# Side-Chain Recognition on a Ferredoxin Subunit: A Helical Minibinder Case Study

A phenylalanine, held between a glycine and a proline, marks the center of this site. It offers a binder a broad aromatic surface, with acidic residues to either side. The target is the ferredoxin subunit of a bacterial non-heme iron oxygenase, a small protein that passes electrons to its partner enzyme.

The binder is a helical minibinder of 74 residues, which meets the target through its first and third helices. No binder described here was made or tested; the structures and the effects on binding are all predictions.

Target sequence: MARFVKVADVGEVPPGTVKLVFVEGFPVALYNVEGQVYATDDTCTHDEASMSEGKLTGPVIKCYLHGAEYDVRTGKVLRMPAVAPLNTHAVKVEGKEIWVSLDGQGQGGGSL

Starting binder sequence: QSERERIRRIARRNLKRLLKFYGLEDEEILQEMLDKLMKKMEEKGDFSMRSYREAMREVFEEFKEERDRRRRSQ

Backbone model:
């Protein structure tokens, strides 16, 4: 069964930004892509760098260590050296609150 | 086992980041939380990511309760 946990208010994740949150003890990166919030594991699959410390350009997050790039909406690798995708997580936005579930892959971003 | 060792390494990294996030970097706290986490998975004989998620959720809830208790006693 899916369990959603409140992780942030919408104002904490302005458009074009990435925020580290902890969901049931796990580090998760939240991304605001033009009013849609997406969530992935915060750990880069190539070098274990924090994705929330990377650069977000549109839906593309770039890892700061070796420049791996991922589409935050799907977790798909867009640029080597990464070969494994980021796990995505379901996001709901209810009122001003952002909720995340670790119980399944992301099914689309929560709309602000 | 290599699965066990891999999960332990991941768990330690994540717990260290969690403690830093909450301003509670302390090696004794980290080791205690890691030991509890690993014990839960060992008791199930399961070191999958699903087992890890379930164990971490429990450890994290205990962490929050302990933190709340200490803040109230101040």
């Amino acid at each position: 069964m899916a369990r959603f946990v409140k992780v942030a208010d919408v104002g904490e994740v302005p458009p074009g930004t990435v925020k580290l949150v902890f969901v049931e003890g796990f580090p998760v990166a939240l991304y605001n892509v033009e009013g849609q919030v997406y969530a992935t594991d915060d750990t880069c699959t190539h070098d274990e760098a924090s994705m929330s410390e990377g650069k977000l350009t549109g839906p593309v997050i770039k890892c700061y260590l070796h420049g791996a790039e991922y589409d935050v909406r799907t977790g798909k690798v867009l640029r080597m050296p990464a070969v494994a995708p980021l796990n995505t997580h379901a996001v709901k936005v209810e009122g001003k609150e952002i909720w995340v579930s670790l119980d399944g892959q992301g099914q689309g971003g929560g709309s602000l | 086992q290599s699965e066990r060792e891999r999960i332990r390494r991941i768990a330690r990294r994540n717990l260290k980041r969690l403690l830093k996030f909450y301003g509670l970097e302390d090696e004794e706290i980290l080791q205690e939380m890691l030991d509890k986490l690993m014990k839960k998975m060992e008791e199930k004989g399961d070191f999958s990511m699903r087992s890890y998620r379930e164990a971490m959720r429990e450890v994290f809830e205990e962490f929050k309760e302990e933190r709340d208790r200490r803040r109230r006693s101040q």

The central phenylalanine is the target's Phe26, flanked by Gly25 and Pro27. Nearby lie Phe22, the acidic residues Glu24, Asp42 and Glu48, and a further patch at Leu102 and Asp103. In the starting model, the binder's helix 1 covered Phe22, Pro27 and Glu48, while its helix 3 covered Glu24, Gly25, Phe26 and the Leu102 patch. Each mutant below was compared with the current lead, which at first was the starting design.

## F21W

Phe21, on helix 1 of the binder, rested against the target's Phe22. The change exchanged one aromatic side chain for a larger one.

Once F21W was in place, the binder was predicted to bind the target more loosely, and the current lead stayed as it was. Trp21 still touched Phe22, and salt bridges appeared between the binder's Arg9 and Glu48 and between its Arg57 and Glu24. These contacts do not explain the loss.

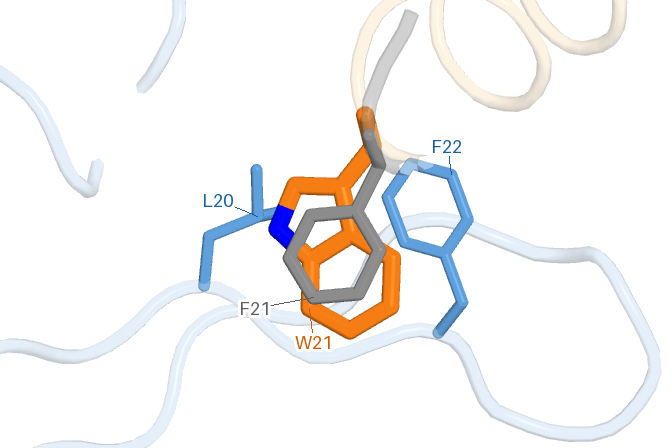
Close-up of F21W, with the old side chain in gray, the new one in orange and the target's Leu20 and Phe22 in blue. Throughout, dashed lines are the polar contacts of just the one model drawn; the discussion ignores those that don't recur across predictions.

## M56F

Met56, on helix 3 of the binder, lay against Gly25 and Phe26 of the target. This change replaced a slim, flexible side chain with a rigid aromatic ring.

With M56F tried, binding to the target dropped sharply, per the model, and the lead was kept. The mutant had no placement the model could trust, so its new contacts cannot be read. The ring may simply have been too bulky for this spot.

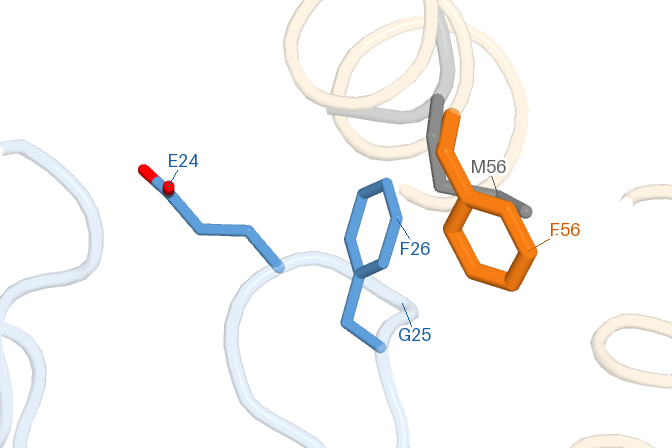
Close-up of M56F, laid onto the earlier design's pose, with the target's Glu24, Gly25 and Phe26.

## N14R

Asn14, on helix 1, touched the target's Pro27. The change put a long, positively charged side chain in place of a compact, neutral one.

What happened to predicted binding with N14R was that it went down a long way; the lead did not change. The model gave no reliable position for Arg14. A likely reason is that a charged group gains little beside a nonpolar proline.

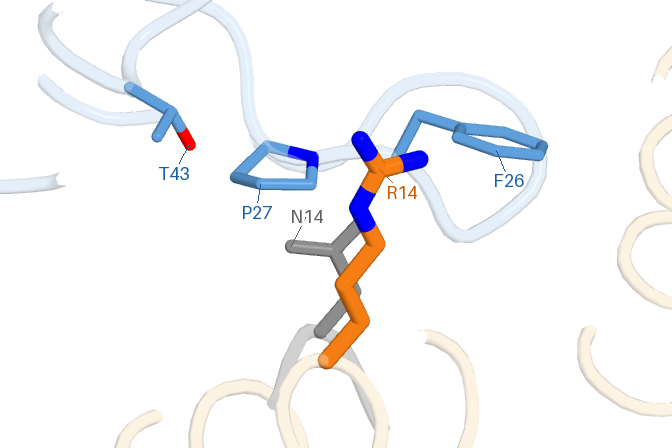
Close-up of N14R, with the target's Phe26, Pro27 and Thr43.

## Y52I

Tyr52, on helix 3, set its aromatic ring against the target's Phe26. The change kept a nonpolar side chain there but removed the ring.

Once Y52I was introduced, the binder was predicted to bind the target far more loosely, and the mutant was set aside. Ile52 made only marginal contact with Phe26. Elsewhere, Ile10 reached Glu48, Leu18 reached Gly25, and Arg57 paired with Glu24, while Arg13 lost its salt bridge with Glu48. The lost aromatic contact with Phe26 probably mattered most.

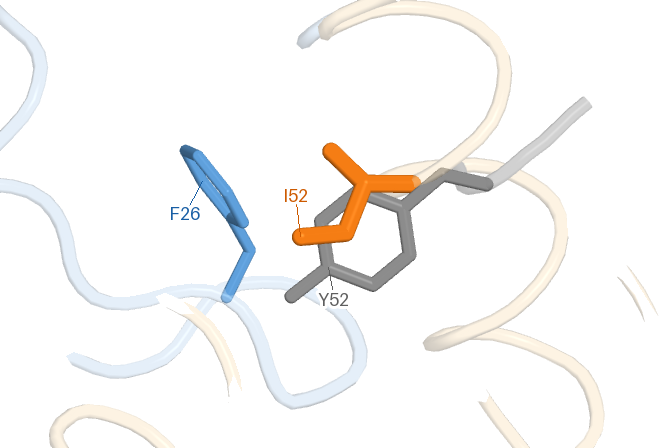
Close-up of Y52I, with the target's Phe26.

## N14W

This mutant returned to Asn14 and its contact with Pro27, now bringing in a large aromatic side chain.

With N14W tried, binding to the target fell heavily, per the model, and the current lead remained. Trp14 did keep the contact with Pro27, and Arg57 gained a salt bridge with Glu24. Since the local contact survived, the sheer size of tryptophan is a plausible cause.

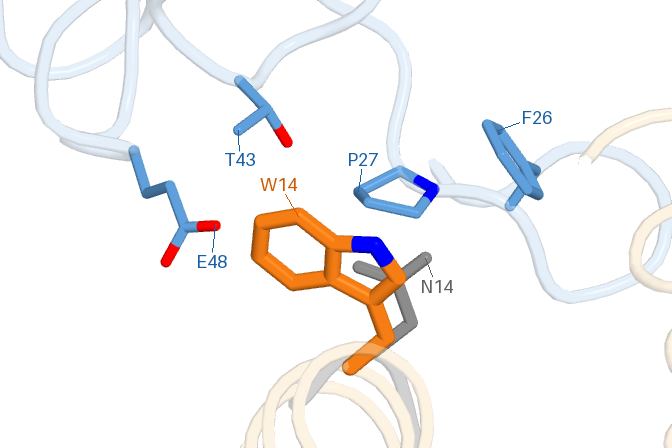
Close-up of N14W, with the target's Phe26, Pro27, Thr43 and Glu48.

## R53Y

Arg53, on helix 3, did several jobs at once. It lay against Phe26 and Leu102 of the target, its side chain shared a hydrogen bond with the backbone of Leu102, and its positive charge paired with Asp103. The change supplied an aromatic ring without that charge.

What happened to predicted binding with R53Y was a steep decline, so the lead carried on unchanged. No dependable pose emerged for Tyr53. The likely cost was the positive charge facing Asp103, which tyrosine cannot replace.

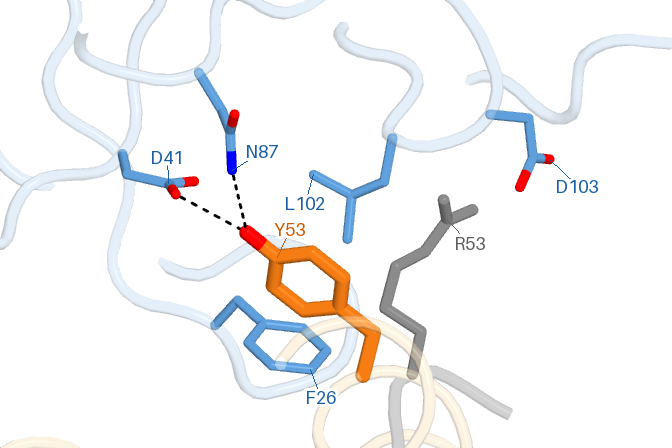
Close-up of R53Y, with the target's Phe26, Asp41, Asn87, Leu102 and Asp103.

## M56K

Met56, still in contact with Gly25 and Phe26, was next exchanged for lysine, which is also long and flexible but carries a positive charge.

Once M56K was made, the binder was predicted to bind the target much more loosely, and the change was not kept. The model could not settle Lys56 with any confidence. Placing a charge where a nonpolar side chain had met Phe26 is the probable fault.

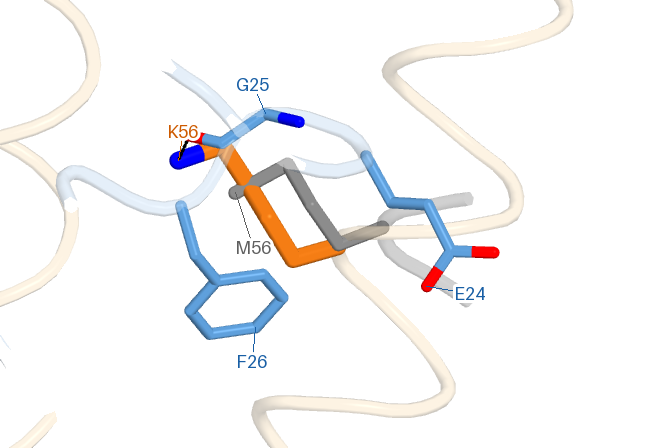
Close-up of M56K, with the target's Glu24, Gly25 and Phe26.

## L18V

Leu18, on helix 1, covered part of the target's Phe22. The change to valine preserved the nonpolar character but shortened the side chain.

With L18V tried, binding to the target dropped, per the model, and the lead was retained. Val18 still touched Phe22, and the binder's Arg17 now touched it as well. The shorter side chain perhaps filled the space less fully.

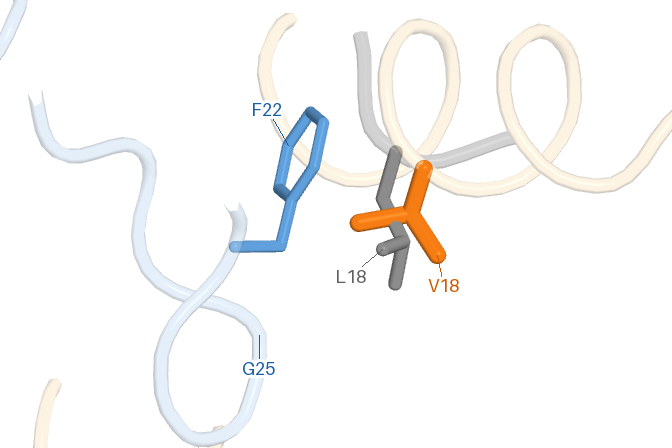
Close-up of L18V, with the target's Phe22 and Gly25.

## N14L

At Asn14, beside Pro27, this change brought in leucine, which is similar in size to asparagine but nonpolar.

What happened to predicted binding with N14L was that it stayed about level, and the current lead was not replaced. Leu14 touched Phe26 as well as Pro27, and Leu18 gained contact with Gly25. Leucine's modest, uncharged side chain seems to be tolerated here, though the added contacts brought no clear gain.

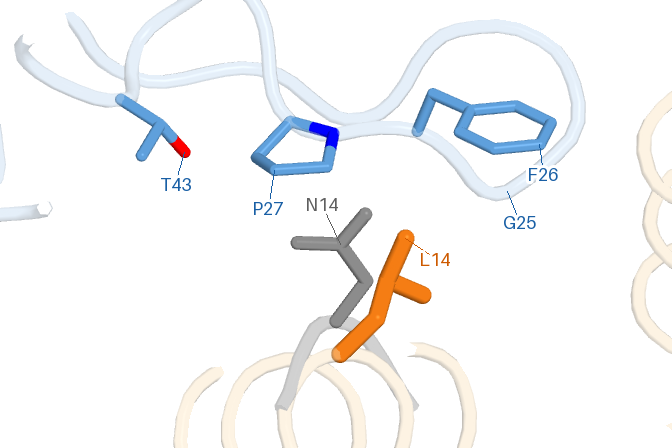
Close-up of N14L, with the target's Gly25, Phe26, Pro27 and Thr43.

## F60I

Phe60, on helix 3, spread over Glu24 and Gly25 of the target. The change traded its ring for a smaller, branched nonpolar side chain.

Once F60I was in place, the binder was predicted to bind the target far more loosely, leaving the lead as before. Ile60 had no trustworthy placement. The broad face of the ring was probably needed to cover this stretch.

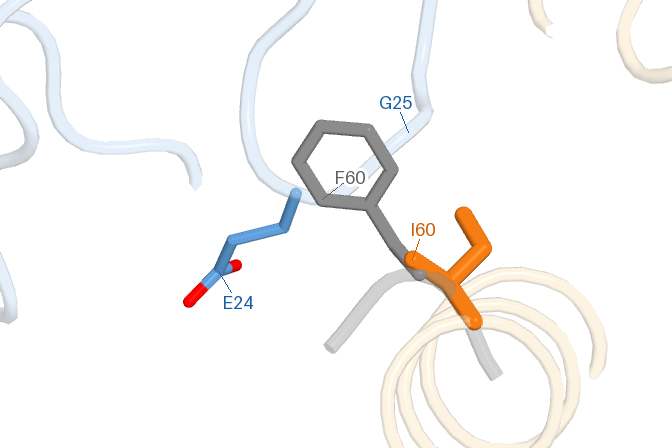
Close-up of F60I, with the target's Glu24 and Gly25.

## R17W

Arg17, on helix 1, touched Pro27, formed a salt bridge with Asp42 and hydrogen-bonded to Ser50 of the target. The change gave up all its charge for a large aromatic side chain.

With R17W tried, binding to the target rose, per the model, and this mutant became the current lead. Trp17 lay against Leu20, Phe22, Ser50 and Glu53. Arg6 gained hydrogen bonds to the backbones of Cys44 and Asp47, and Arg9 touched Glu48. In exchange, Arg13 lost its salt bridge with Glu48, and Arg53 its hydrogen bond to Leu102. Nonpolar contact with Leu20 and Phe22 may have outweighed the lost polar ones.

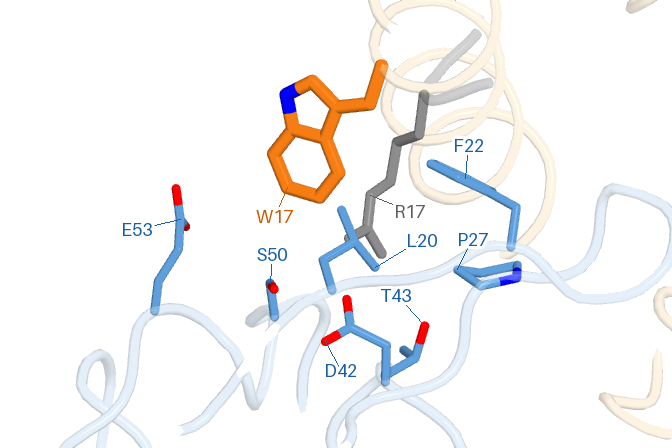
Close-up of R17W, with the target's Leu20, Phe22, Pro27, Asp42, Thr43, Ser50 and Glu53.

## F21K

In the new lead, Phe21 no longer had a steady contact with the target. The change replaced this idle aromatic ring with a positively charged side chain.

What happened to predicted binding with F21K was that it went up, and the change was carried forward. Lys21 had no steady target contact either. Tyr52 gained contact with Pro27, while Trp17 lost Glu53 and Leu18 lost Gly25. These shifts do not account for the improvement.

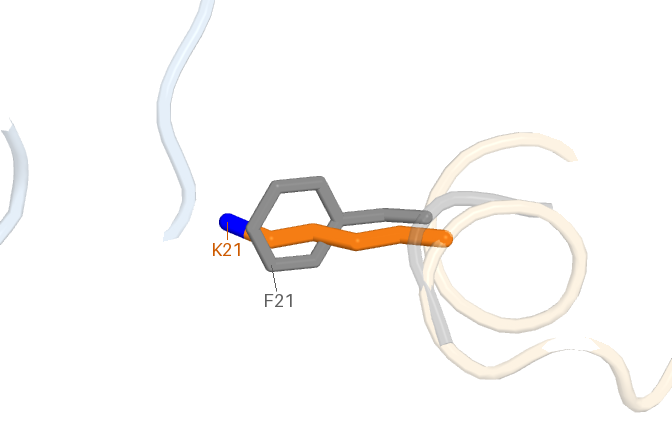
Close-up of F21K, where no target residue is close enough to be drawn.

## R67I

Arg67, far along helix 3, had no steady contact with the target. The change swapped its charge for a branched nonpolar side chain.

Once R67I was adopted, the binder was predicted to bind the target more tightly, and this mutant became the current lead. Ile67 touched nothing on the target. Leu18 regained Gly25, Met56 touched Phe26, and Arg57 reached Leu102, while Tyr52 gave up Pro27. How a residue away from the interface produced this effect is not clear from the contacts.

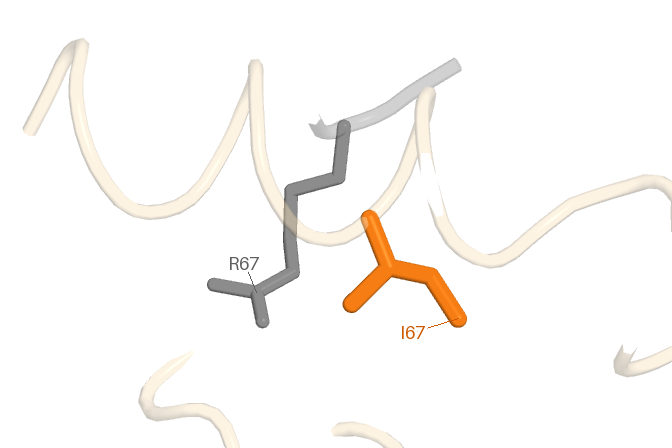
Close-up of R67I, where no target residue is close enough to be drawn.

## F60K

Phe60 still covered Glu24 and Gly25 in the new lead. Lysine offered a positive charge near acidic Glu24, at the price of the ring.

With F60K tried, binding to the target plunged, per the model, and the lead stood. The model offered no firm pose for Lys60. Attraction to Glu24 apparently could not make up for the lost aromatic surface.

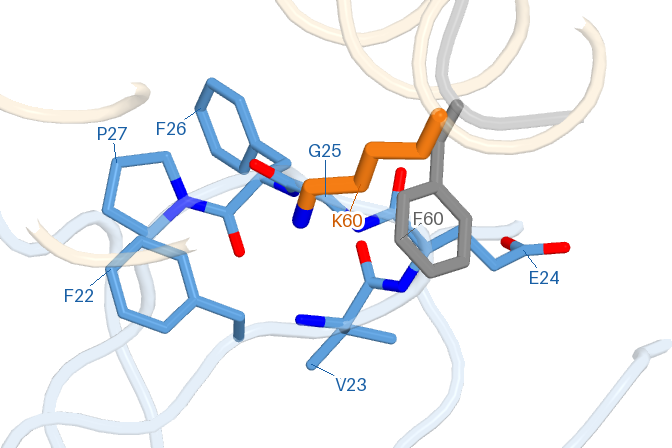
Close-up of F60K, laid onto the earlier design's pose, with the target's Phe22, Val23, Glu24, Gly25, Phe26 and Pro27.

## M56Y

Met56 again lay against Gly25 and Phe26. The change introduced an aromatic ring carrying a hydroxyl group.

What happened to predicted binding with M56Y was a large fall, and the lead was unchanged. Yet Tyr56 touched Gly25, Phe26 and Pro27, and hydrogen-bonded to the backbone of Gly25. Arg6 gained a hydrogen bond to the backbone of Thr45, and Asn14 one to Thr43. Against that, Arg6 lost contact with Glu48, Met49 with Phe26, and Arg53 with Leu102. The bulkier ring may have disturbed these neighbors.

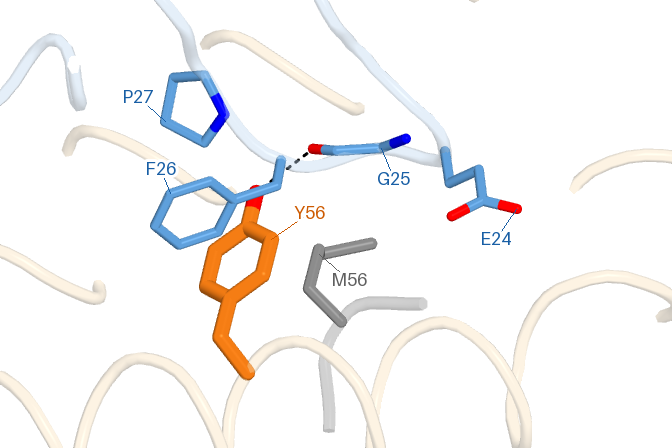
Close-up of M56Y, with the target's Glu24, Gly25, Phe26 and Pro27.

## W17V

Trp17 lay against Leu20, Phe22 and Ser50 in the current lead. Valine kept the nonpolar character in a much smaller form.

Once W17V was introduced, the binder was predicted to bind the target about as before, and Trp17 was kept. Val17 touched only Phe22; Tyr52 gained Pro27, and Leu18 lost Gly25. Nonpolar contact with Phe22 may matter more here than the size of the side chain.

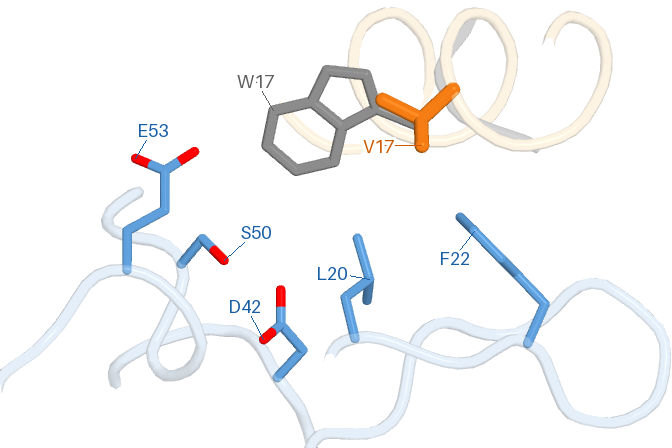
Close-up of W17V, with the target's Leu20, Phe22, Asp42, Ser50 and Glu53.

## The final lead

The best design combined R17W, F21K and R67I. Its predicted binding was far better than that of the starting design, and the model placed its interface with confidence.

Final binder sequence: QSERERIRRIARRNLKWLLKKYGLEDEEILQEMLDKLMKKMEEKGDFSMRSYREAMREVFEEFKEEIDRRRRSQ

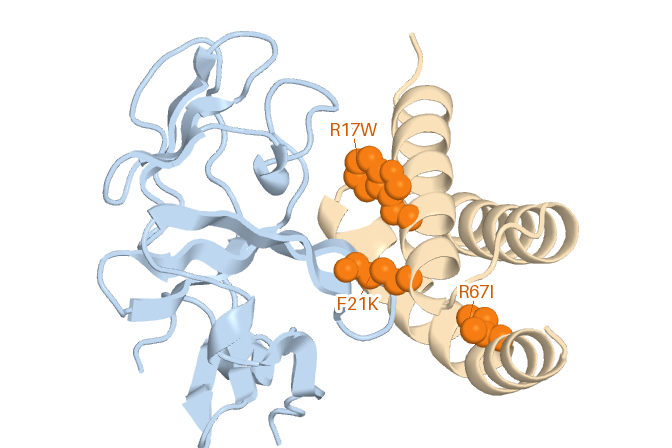
The whole final complex, with the target in pale blue, the binder in pale orange and the side chains that differ from the start as orange spheres.

## What this target wants from a binder

The predictions favor a largely nonpolar core around Phe22, Gly25 and Phe26, with positive charges at its acidic edges.

On helix 3, position 56 favored methionine: phenylalanine, tyrosine and lysine were all much worse, even though tyrosine added contacts. Position 60 favored phenylalanine over both isoleucine and lysine, which points to a need for an aromatic ring over Glu24 and Gly25. Tyrosine at 52 suited Phe26 better than isoleucine did, and arginine at 53 was preferred to tyrosine, though each rests on a single comparison.

On helix 1, position 14 wanted a modest, uncharged side chain: asparagine and leucine were nearly equal, while arginine and tryptophan were poor. Position 17 gained when arginine gave way to tryptophan, and valine later did about as well, so a nonpolar side chain seems to matter more than a large one. Leucine at 18 was favored over the shorter valine.

Two gains call for caution. Lysine at 21 and isoleucine at 67 were each predicted to help, but without contacts that explain why. At 21, tryptophan had been worse than phenylalanine, though that was tested before Trp17 was present.

In the final model, Arg9 paired with Glu48, and Arg57 with both Glu24 and Asp103. These pairings suit the acidic edges, but no change tested them directly. What the predictions advise against is extra bulk at 14 or 56, a charge at 14, 56 or 60, and the loss of the aromatic rings at 52 and 60.